Side-chain swaps in an antibody against a PbsX family regulator

The target is a PbsX family transcriptional regulator from Bacteroidales, or possibly one domain of it.

Target sequence: MNERINEKIKFSVTRWDETAIEEEREQFPVKKAHVEYELTGNLKGKAYVEYLLDYVNENRNDGHLSTANVLGFLVFEGEYKGEKCSFVASEQGLFDKGQLECPGKIIRGTGYFTDKKGQYSYAFEEEESYILLELN

Starting antibody Fv, numbered sequentially along each chain: VH: QVQLVQSGAEVKKTGSSVKVSCKASGYNFDDLWIHWVRQAPGQALEWMGHFDNEEDEEKYNDKFKGRVTLTVDRSMSTAYMELSSLRSEDTAMYYCKTIWDYLSYWGQGTMVTVSS VL: DIVMTQSPDSLAVSLGERATINCKSSQSLNHIFPGGNVLTWYQQKPGQPPKLLIYWTDKRASGVPDRFSGSGSGTDFTLTISSLQAEDVAVYYCQNQYRGKITFGQGTKVEIK

A model of the two together, with the target as the first chain:
Amino acid sequence: MNERINEKIKFSVTRWDETAIEEEREQFPVKKAHVEYELTGNLKGKAYVEYLLDYVNENRNDGHLSTANVLGFLVFEGEYKGEKCSFVASEQGLFDKGQLECPGKIIRGTGYFTDKKGQYSYAFEEEESYILLELN
Amino acid sequence: QVQLVQSGAEVKKTGSSVKVSCKASGYNFDDLWIHWVRQAPGQALEWMGHFDNEEDEEKYNDKFKGRVTLTVDRSMSTAYMELSSLRSEDTAMYYCKTIWDYLSYWGQGTMVTVSS
Amino acid sequence: DIVMTQSPDSLAVSLGERATINCKSSQSLNHIFPGGNVLTWYQQKPGQPPKLLIYWTDKRASGVPDRFSGSGSGTDFTLTISSLQAEDVAVYYCQNQYRGKITFGQGTKVEIK
């Protein structure tokens, strides 16, 4: 149990486009979002995320105070420790008033990630956003 | 669309109070947060606080130390800002505003002039 | 509390030239969910309330000319007027809202050179 690699990867949101999936309905207002991240650190590059967002409580006065169930796929393209790679991951979780519990699981990839298993979680620490990456 | 219409200009003496109204229309008032912002002549915008209609709660900028009271009358779709113990430096334009789906809407402003 | 600092305090630009206004926050606005950097720009002319120009960092409000654009992330944000027109003479403010609190930059006055 000593091959685990932990990486703390700073990221920023560079694009967030939400759209309605269907015409307005009063029950279960699910939306979709195209999201892009810029990652810096040992995992460096761009992530593209397609989310489905089930807003349990949508605060239209201040979106950061909303609650939503989250489901999506993340595609990363870039470098790990300077070597070109990519991967796809699945995410499922909950956003609740600034707290994100949305673990990701790496499904498949290229380069370093060709046969790597891994998972990650999101963290907001010291007013910065991080992906806490665990590679096995 | 949210529309915000404020009460008319006020001239007040130091030590008195003023109450400014802000009538909202266009959406469900019970879901709106009403923010209050002031601007002294030639100065920057300054947030005073808001009333959260959903939770029936208010939040204030500490600078005003209990001199500001925010209330609503839901039957009239109207928010109120009362500022007490007026000082000459409280002379300013007072705005109500909302944010809804990241879009901002402003009242026309209410000039409050405080003199001794 | 988040402090928003604009630069410059005033700016003189020739008609048809580019105007660039910077806004810096004391803390990163790069929030995880939803929306990321929620940064707003206003235009204010004398005797008028502020008018919304840009919301969510780079989205133009309805009716705002294409010459206005916003950009930035984290702590550094920019409002650009690509070709200044006479009607663009105004004071410009950035704004952030986080957990119900609103903070404004001190404003940038834009004038014709």
């Amino acid at each position: 149990m000593n091959e685990r690699i932990n990486e703390k990867i700073k990221f920023s949101v560079t694009r967030w486009d939400e759209t309605a999936i269907e015409e307005e309905r009063e029950q279960f207002p699910v939306k979709k979002a195209h999201v892009e991240y810029e990652l810096t650190g040992n995992l460096k590059g761009k992530a593209y995320v397609e989310y489905l967002l089930d807003y349990v409580n949508e605060n239209r006065n201040d979106g950061h105070l909303s609650t939503a169930n989250v489901l999506g796929f993340l595609v990363f393209e870039g470098e790990y420790k300077g070597e070109k790679c990519s991967f796809v991951a699945s995410e499922q979780g909950l956003f609740d008033k600034g707290q994100l519990e949305c673990p990701g699981k790496i499904i498949r990839g290229t380069g370093y990630f060709t046969d790597k298993k891994g998972q990650y979680s999101y963290a907001f620490e010291e007013e910065e956003s991080y992906i806490l990456l665990e590679l096995n | 669309q949210v529309q915000l219409v404020q009460s008319g200009a006020e001239v007040k003496k130091t030590g008195s109070s003023v109450k400014v109204s802000c009538k909202a229309s266009g959406y469900n008032f019970d879901d709106l947060w009403i923010h209050w912002v002031r601007q002294a002549p030639g100065q920057a915008l300054e947030w005073m606080g808001h009333f959260d209609n959903e939770e029936d709660e208010e939040k204030y900028n500490d600078k005003f130390k209990g001199r500001v009271t925010l209330t609503v009358d839901r039957s009239m779709s109207t928010a109120y800002m009362e500022l007490s113990s007026l000082r000459s430096e409280d002379t300013a334009m007072y705005y109500c505003k909302t944010i809804w789906d990241y879009l901002s809407y402003w009242g026309q402003g209410t000039m409050v002039t405080v003199s001794s | 509390d988040i402090v928003m600092t604009q630069s410059p305090d005033s700016l003189a630009v020739s008609l048809g030239e580019r105007a660039t206004i910077n806004c810096k926050s004391s803390q990163s606005l790069n929030h995880i969910f939803p929306g990321g950097n929620v940064l707003t720009w206003y235009q204010q002319k004398p005797g008028q309330p502020p008018k919304l120009l840009i919301y969510w960092t780079d989205k133009r409000a309805s009716g705002v000319p294409d010459r206005f654009s916003g950009s930035g992330s984290g702590t550094d944000f920019t409002l650009t007027i690509s070709s200044l027109q006479a009607e663009d003479v105004a004071v410009y403010y950035c704004q952030n809202q986080y957990r119900g609190k609103i903070t404004f930059g001190q404003g940038t006055k834009v004038e014709i050179k």

Every structure and binding outcome described here is a computational prediction, not a measurement.

Is heavy-chain p.Leu32Ile/p.Asp101Glu with light-chain p.Arg99Trp/p.Gly100Met worth making? Probably not; binding is predicted to fall below the starting baseline. Heavy-chain Glu101 keeps the salt bridge to target Arg60. Light-chain Trp99 and Met100 add nonpolar contact around target Leu65, but position 99 loses its hydrogen bonds to target Asp62 and Lys97, and light-chain Tyr98 leaves target His64. The added bulk may fit poorly.

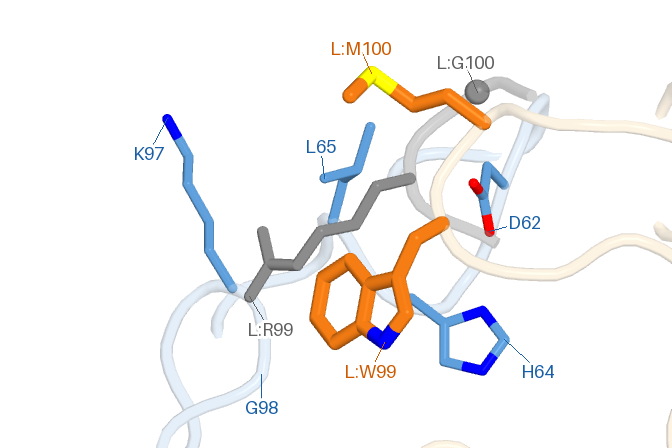
Light-chain p.Arg99Trp/p.Gly100Met near target Asp62, His64, Leu65 and Lys97, with old side chains gray, new ones orange and target residues blue. In every panel, a dashed line is a polar contact in that particular model; a bond that most other predictions lack is treated as absent in the text.

Does heavy-chain p.Trp100Asp damage binding? It does in the prediction, so the baseline stays. Tryptophan lies against target Arg60 and Asn61, whereas aspartate offers only a salt bridge to Arg60. The charge pair apparently cannot replace the broad face of the ring.

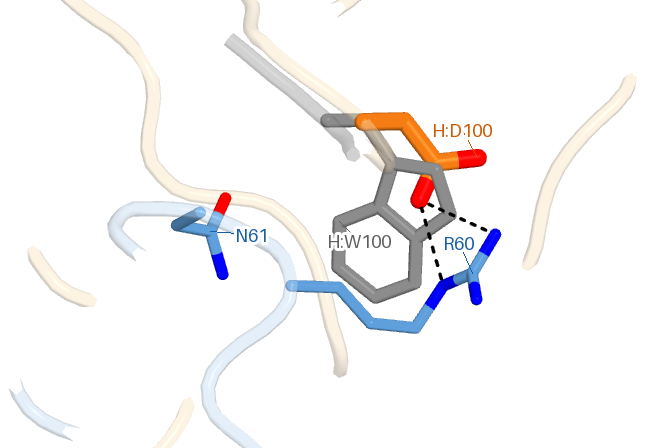
Heavy-chain p.Trp100Asp beside target Arg60 and Asn61.

Is binding gained or reduced with heavy-chain p.Glu58Thr/p.Ile99Thr and light-chain p.His31Leu/p.Arg99Leu? Neither; it is predicted to be about the same, and the baseline stands. The heavy-chain positions have little or no target contact. Light-chain Leu31 still meets target His64, while Leu99 keeps the backbone hydrogen bond to target Asp62 and the contact with Leu65. Losing the bond to target Lys97 seems tolerable here.

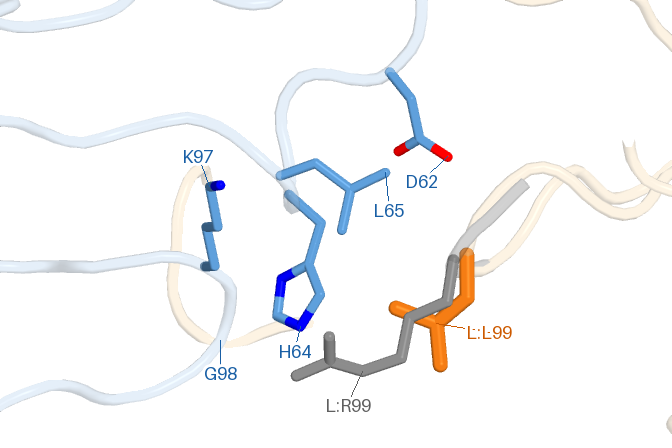
Light-chain p.Arg99Leu near target Asp62, Leu65 and Lys97.

How does heavy-chain p.Ile99Gln with light-chain p.Phe33Ile/p.Tyr98Asn/p.Arg99His compare with the baseline? This mutant probably underperforms and is dropped. Light-chain Ile33 trades the ring's contacts with target Trp16 and Leu53 for Gly63 and His64, and Asn98 only grazes target His64, where tyrosine rested. Less aromatic contact may matter, but no swap can be singled out.

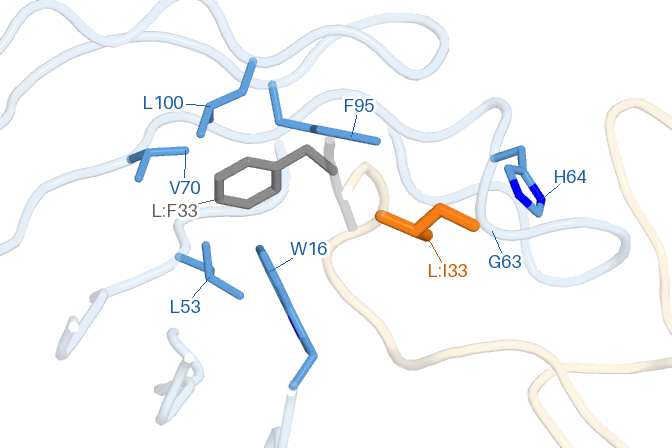
Light-chain p.Phe33Ile among target Trp16, Leu53, His64 and Phe95.

Might heavy-chain p.Asp31Gln/p.Ile99Gln with light-chain p.His31Leu/p.Pro34Met bind more poorly? No; predicted binding is similar, and the baseline remains. Heavy-chain position 31 bonds to target Asn61 through its backbone, which glutamine preserves. Light-chain Met34 covers target Trp16 and Phe95 as proline did, exchanging Gly63 for Leu53, while Leu31 moves from target His64 to Glu127.

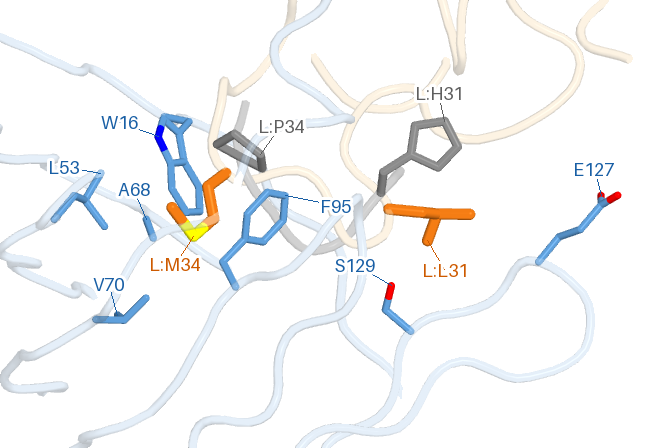
Light-chain p.Pro34Met/p.His31Leu near target Trp16, Leu53, Phe95 and Glu127.

Would light-chain p.Ile32Trp/p.Pro34His/p.Asn37Gln/p.Arg99His be worthwhile? Probably, yes. A gain in binding is predicted, and this mutant becomes the baseline. In the first light-chain binding loop, Ile32 reached only target Leu100 and Phe124. Trp32 also meets target Trp16, Tyr37, Tyr51, Val70 and Phe95, and hydrogen-bonds to Tyr37. A large ring with a polar NH suits such a greasy, tyrosine-lined patch.

Light-chain His34 adds hydrogen bonds to target Trp16 and Glu18, which proline's side chain cannot make. These gains seem to outweigh the bonds to target Val13 and Lys97 lost at light-chain positions 37 and 99, though the credit belongs to the set.

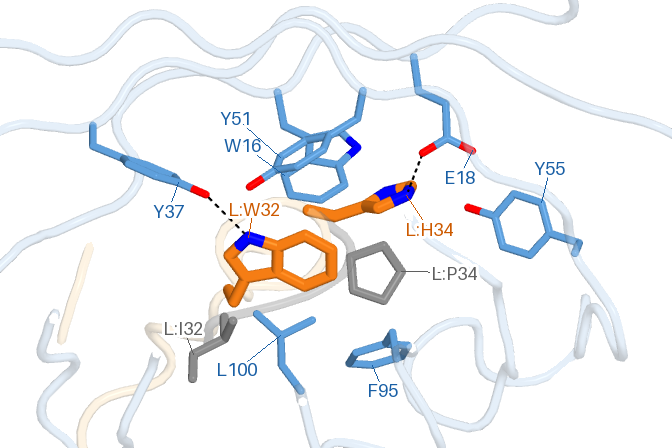
Light-chain p.Ile32Trp/p.Pro34His among target Trp16, Glu18, Tyr37, Tyr51 and Phe95.

Does heavy-chain p.Leu32Trp/p.Glu54Tyr/p.Asp101Thr with light-chain p.Phe33Arg harm binding? It does; predicted binding suffers badly, and the baseline is kept. Light-chain Arg33 gains a salt bridge to target Glu18, but the antibody shifts position. Heavy-chain Thr101 loses aspartate's salt bridge and backbone bond to target Arg60. Heavy-chain Trp100 leaves target Arg60 and Asn61, where heavy-chain Trp32 now sits. Disrupting this anchor is a plausible cause.

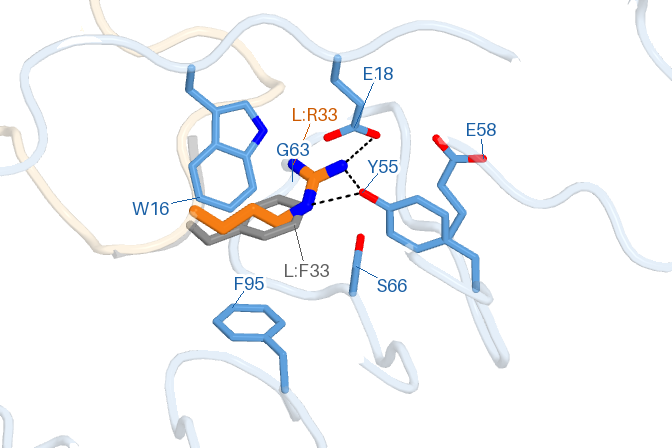
Light-chain p.Phe33Arg near target Trp16, Glu18, Tyr55 and Phe95.

Is binding raised or lowered by heavy-chain p.Tyr27His/p.Leu32Ile/p.Tyr102Asn with light-chain p.Phe33Gln? Lowered, by prediction, so the baseline holds. Light-chain Gln33 hydrogen-bonds to target Tyr55, Gly63 and His64, where phenylalanine made nonpolar contact. Meanwhile heavy-chain position 102 loses target Gly63, and light-chain His34 loses its bond to target Trp16. Extra hydrogen bonds need not help, since polar groups must shed water to form them.

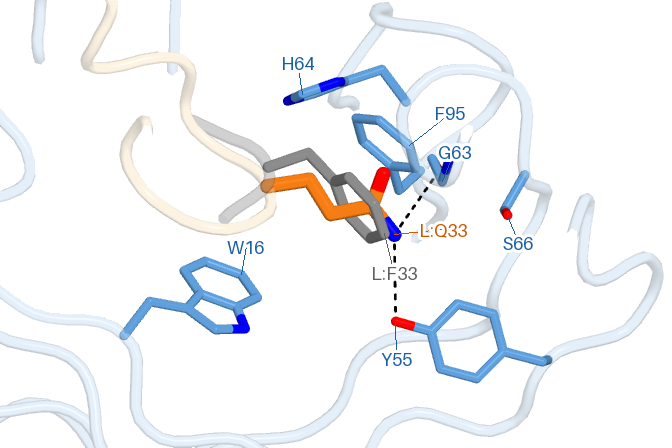
Light-chain p.Phe33Gln near target Tyr55, Gly63, His64 and Phe95.

How does light-chain p.Phe33Gly fare against the baseline? It probably matches it, and is not carried forward. The ring's contacts with target Tyr55, Gly63, His64 and Phe95 vanish, but light-chain Asn30 gains a hydrogen bond to target Val13, and light-chain His34 moves from target Trp16 to Tyr55. The loop may compensate by rearranging, so losing the ring alone is unlikely to explain the preceding mutants.

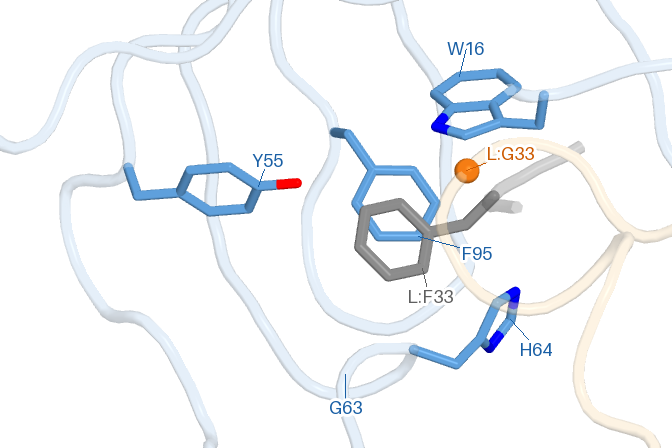
Light-chain p.Phe33Gly near target Trp16, Tyr55, His64 and Phe95.

Might light-chain p.Gly100Arg weaken binding? No; it is predicted to bind better and becomes the baseline. This position in the third light-chain binding loop keeps its backbone bond to target Asp62 and now also reaches Leu65, although light-chain His34 loses its bond to target Trp16. No salt bridge appears, so arginine's long hydrocarbon stem may be what helps. Methionine also reached target Leu65 earlier, but other swaps obscured its effect.

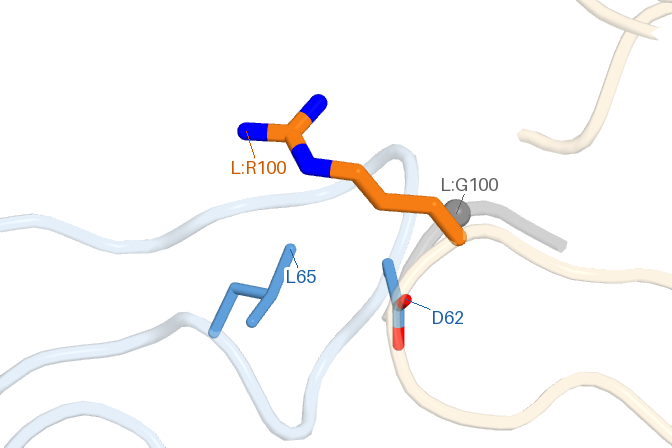
Light-chain p.Gly100Arg beside target Asp62 and Leu65.

Is light-chain p.Ser28Thr worth adopting? Probably not; binding is predicted to fall, and the baseline stays. Serine and threonine both just brush target Glu127, so the contacts do not explain the result.

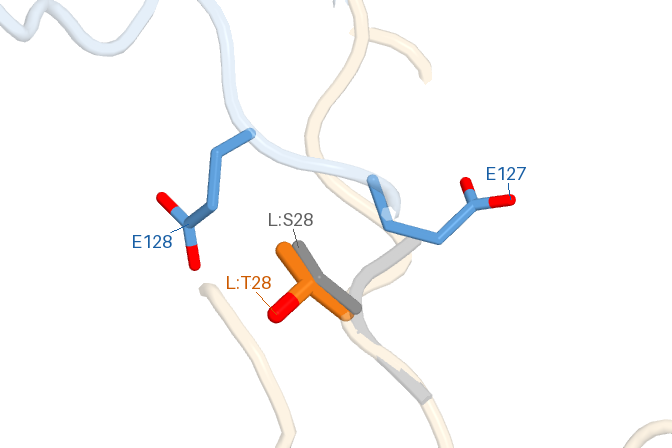
Light-chain p.Ser28Thr near target Glu127 and Glu128.

Does heavy-chain p.Asp31Gln with light-chain p.His34Asn/p.Gln37Ala/p.Tyr98Asn impair binding? It does, severely in the prediction, and the mutant is dropped. Light-chain His34 hydrogen-bonds to target Glu18 and Tyr55, whereas the shorter Asn34 bonds to target His64 instead. The other positions change little in their contacts, which makes position 34 the leading suspect without isolating it.

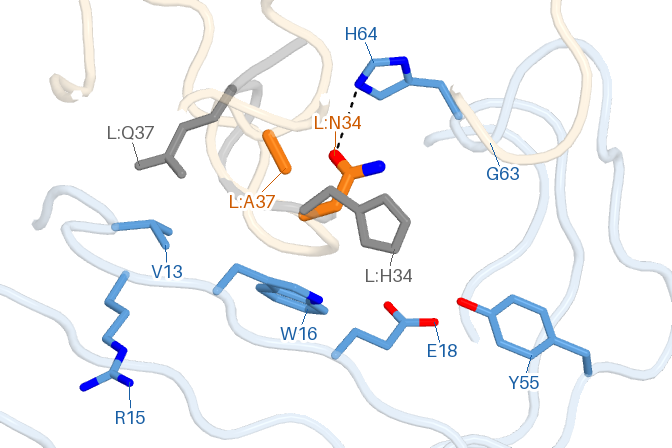
Light-chain p.His34Asn/p.Gln37Ala near target Val13, Trp16, Glu18, Tyr55 and His64.

Is binding gained or lost with heavy-chain p.Asp101Asn/p.Tyr102Leu and light-chain p.Trp32Phe/p.Gln97Leu? Lost, by a large predicted margin, so the baseline remains. Light-chain Phe32, smaller and lacking the ring NH, touches only target Tyr37, Leu100 and Phe124 and forfeits the hydrogen bonds to Tyr37 and Tyr51. Neutral heavy-chain Asn101 loses the salt bridge to target Arg60, and light-chain Leu97 cannot hydrogen-bond to target Asn61. These losses probably add up.

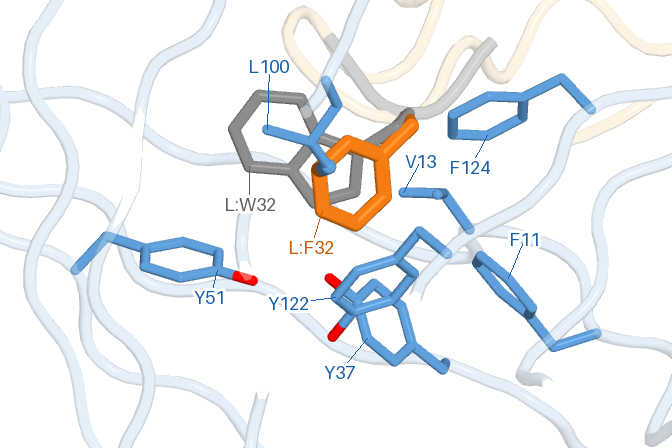
Light-chain p.Trp32Phe among target Tyr37, Tyr51, Leu100 and Phe124.

How does heavy-chain p.Ile99Lys with light-chain p.Trp32Ile/p.Phe33Pro/p.His34Phe measure up to the baseline? It is predicted to do far worse and is dropped. The swaps remove light-chain Trp32 from the target's aromatic patch and the His34 groups that bond to target Glu18 and Tyr55, while proline may constrain the loop. The mutant's placement is too uncertain to assign new contacts.

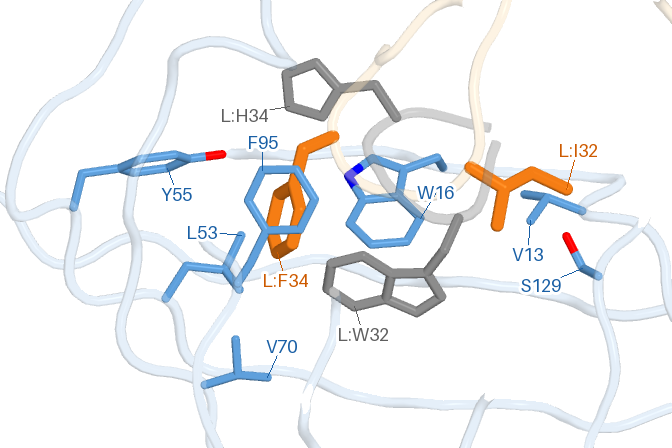
Light-chain p.Trp32Ile/p.His34Phe with target Trp16, Tyr55, Val70 and Phe95.

The best design overall carries light-chain p.Ile32Trp/p.Pro34His/p.Asn37Gln/p.Arg99His/p.Gly100Arg and the original heavy chain. It is predicted to bind far better than the start, with a confidently modelled interface.

Final sequence: VH: QVQLVQSGAEVKKTGSSVKVSCKASGYNFDDLWIHWVRQAPGQALEWMGHFDNEEDEEKYNDKFKGRVTLTVDRSMSTAYMELSSLRSEDTAMYYCKTIWDYLSYWGQGTMVTVSS VL: DIVMTQSPDSLAVSLGERATINCKSSQSLNHWFHGGQVLTWYQQKPGQPPKLLIYWTDKRASGVPDRFSGSGSGTDFTLTISSLQAEDVAVYYCQNQYHRKITFGQGTKVEIK

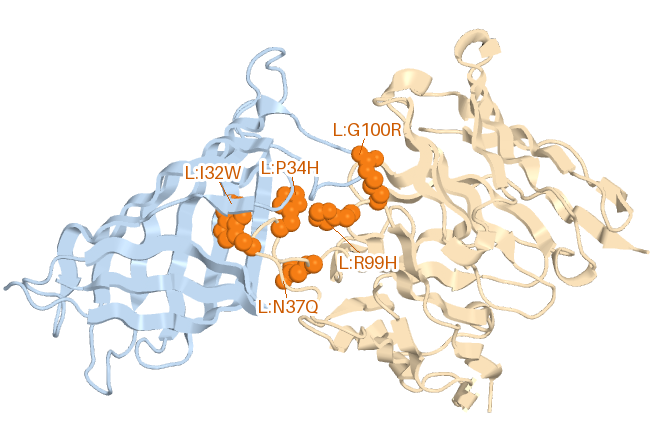
The whole final complex, with the target pale blue, the binder pale orange and side chains that differ from the start as orange spheres.

Against the target's strands, the predictions favor a large aromatic hydrogen-bond donor at light-chain 32, reaching target Tyr37 and Tyr51, and histidine at light-chain 34, facing target Trp16, Glu18 and Tyr55. Along the target loop from Arg60 to Leu65, they favor tryptophan at heavy-chain 100, an acid at heavy-chain 101, a polar side chain at light-chain 97 and a long one such as arginine at light-chain 100. Heavy-chain Asp31 and Trp33 also hold target Asn61 through their backbones, though Trp33 was never varied. Light-chain 31 and 33 appear more forgiving.

The predictions argue against aspartate at heavy-chain 100 and threonine at light-chain 28. With less certainty, because those swaps came in groups, they also discourage shrinking light-chain Trp32 or His34 and removing the charge at heavy-chain 101.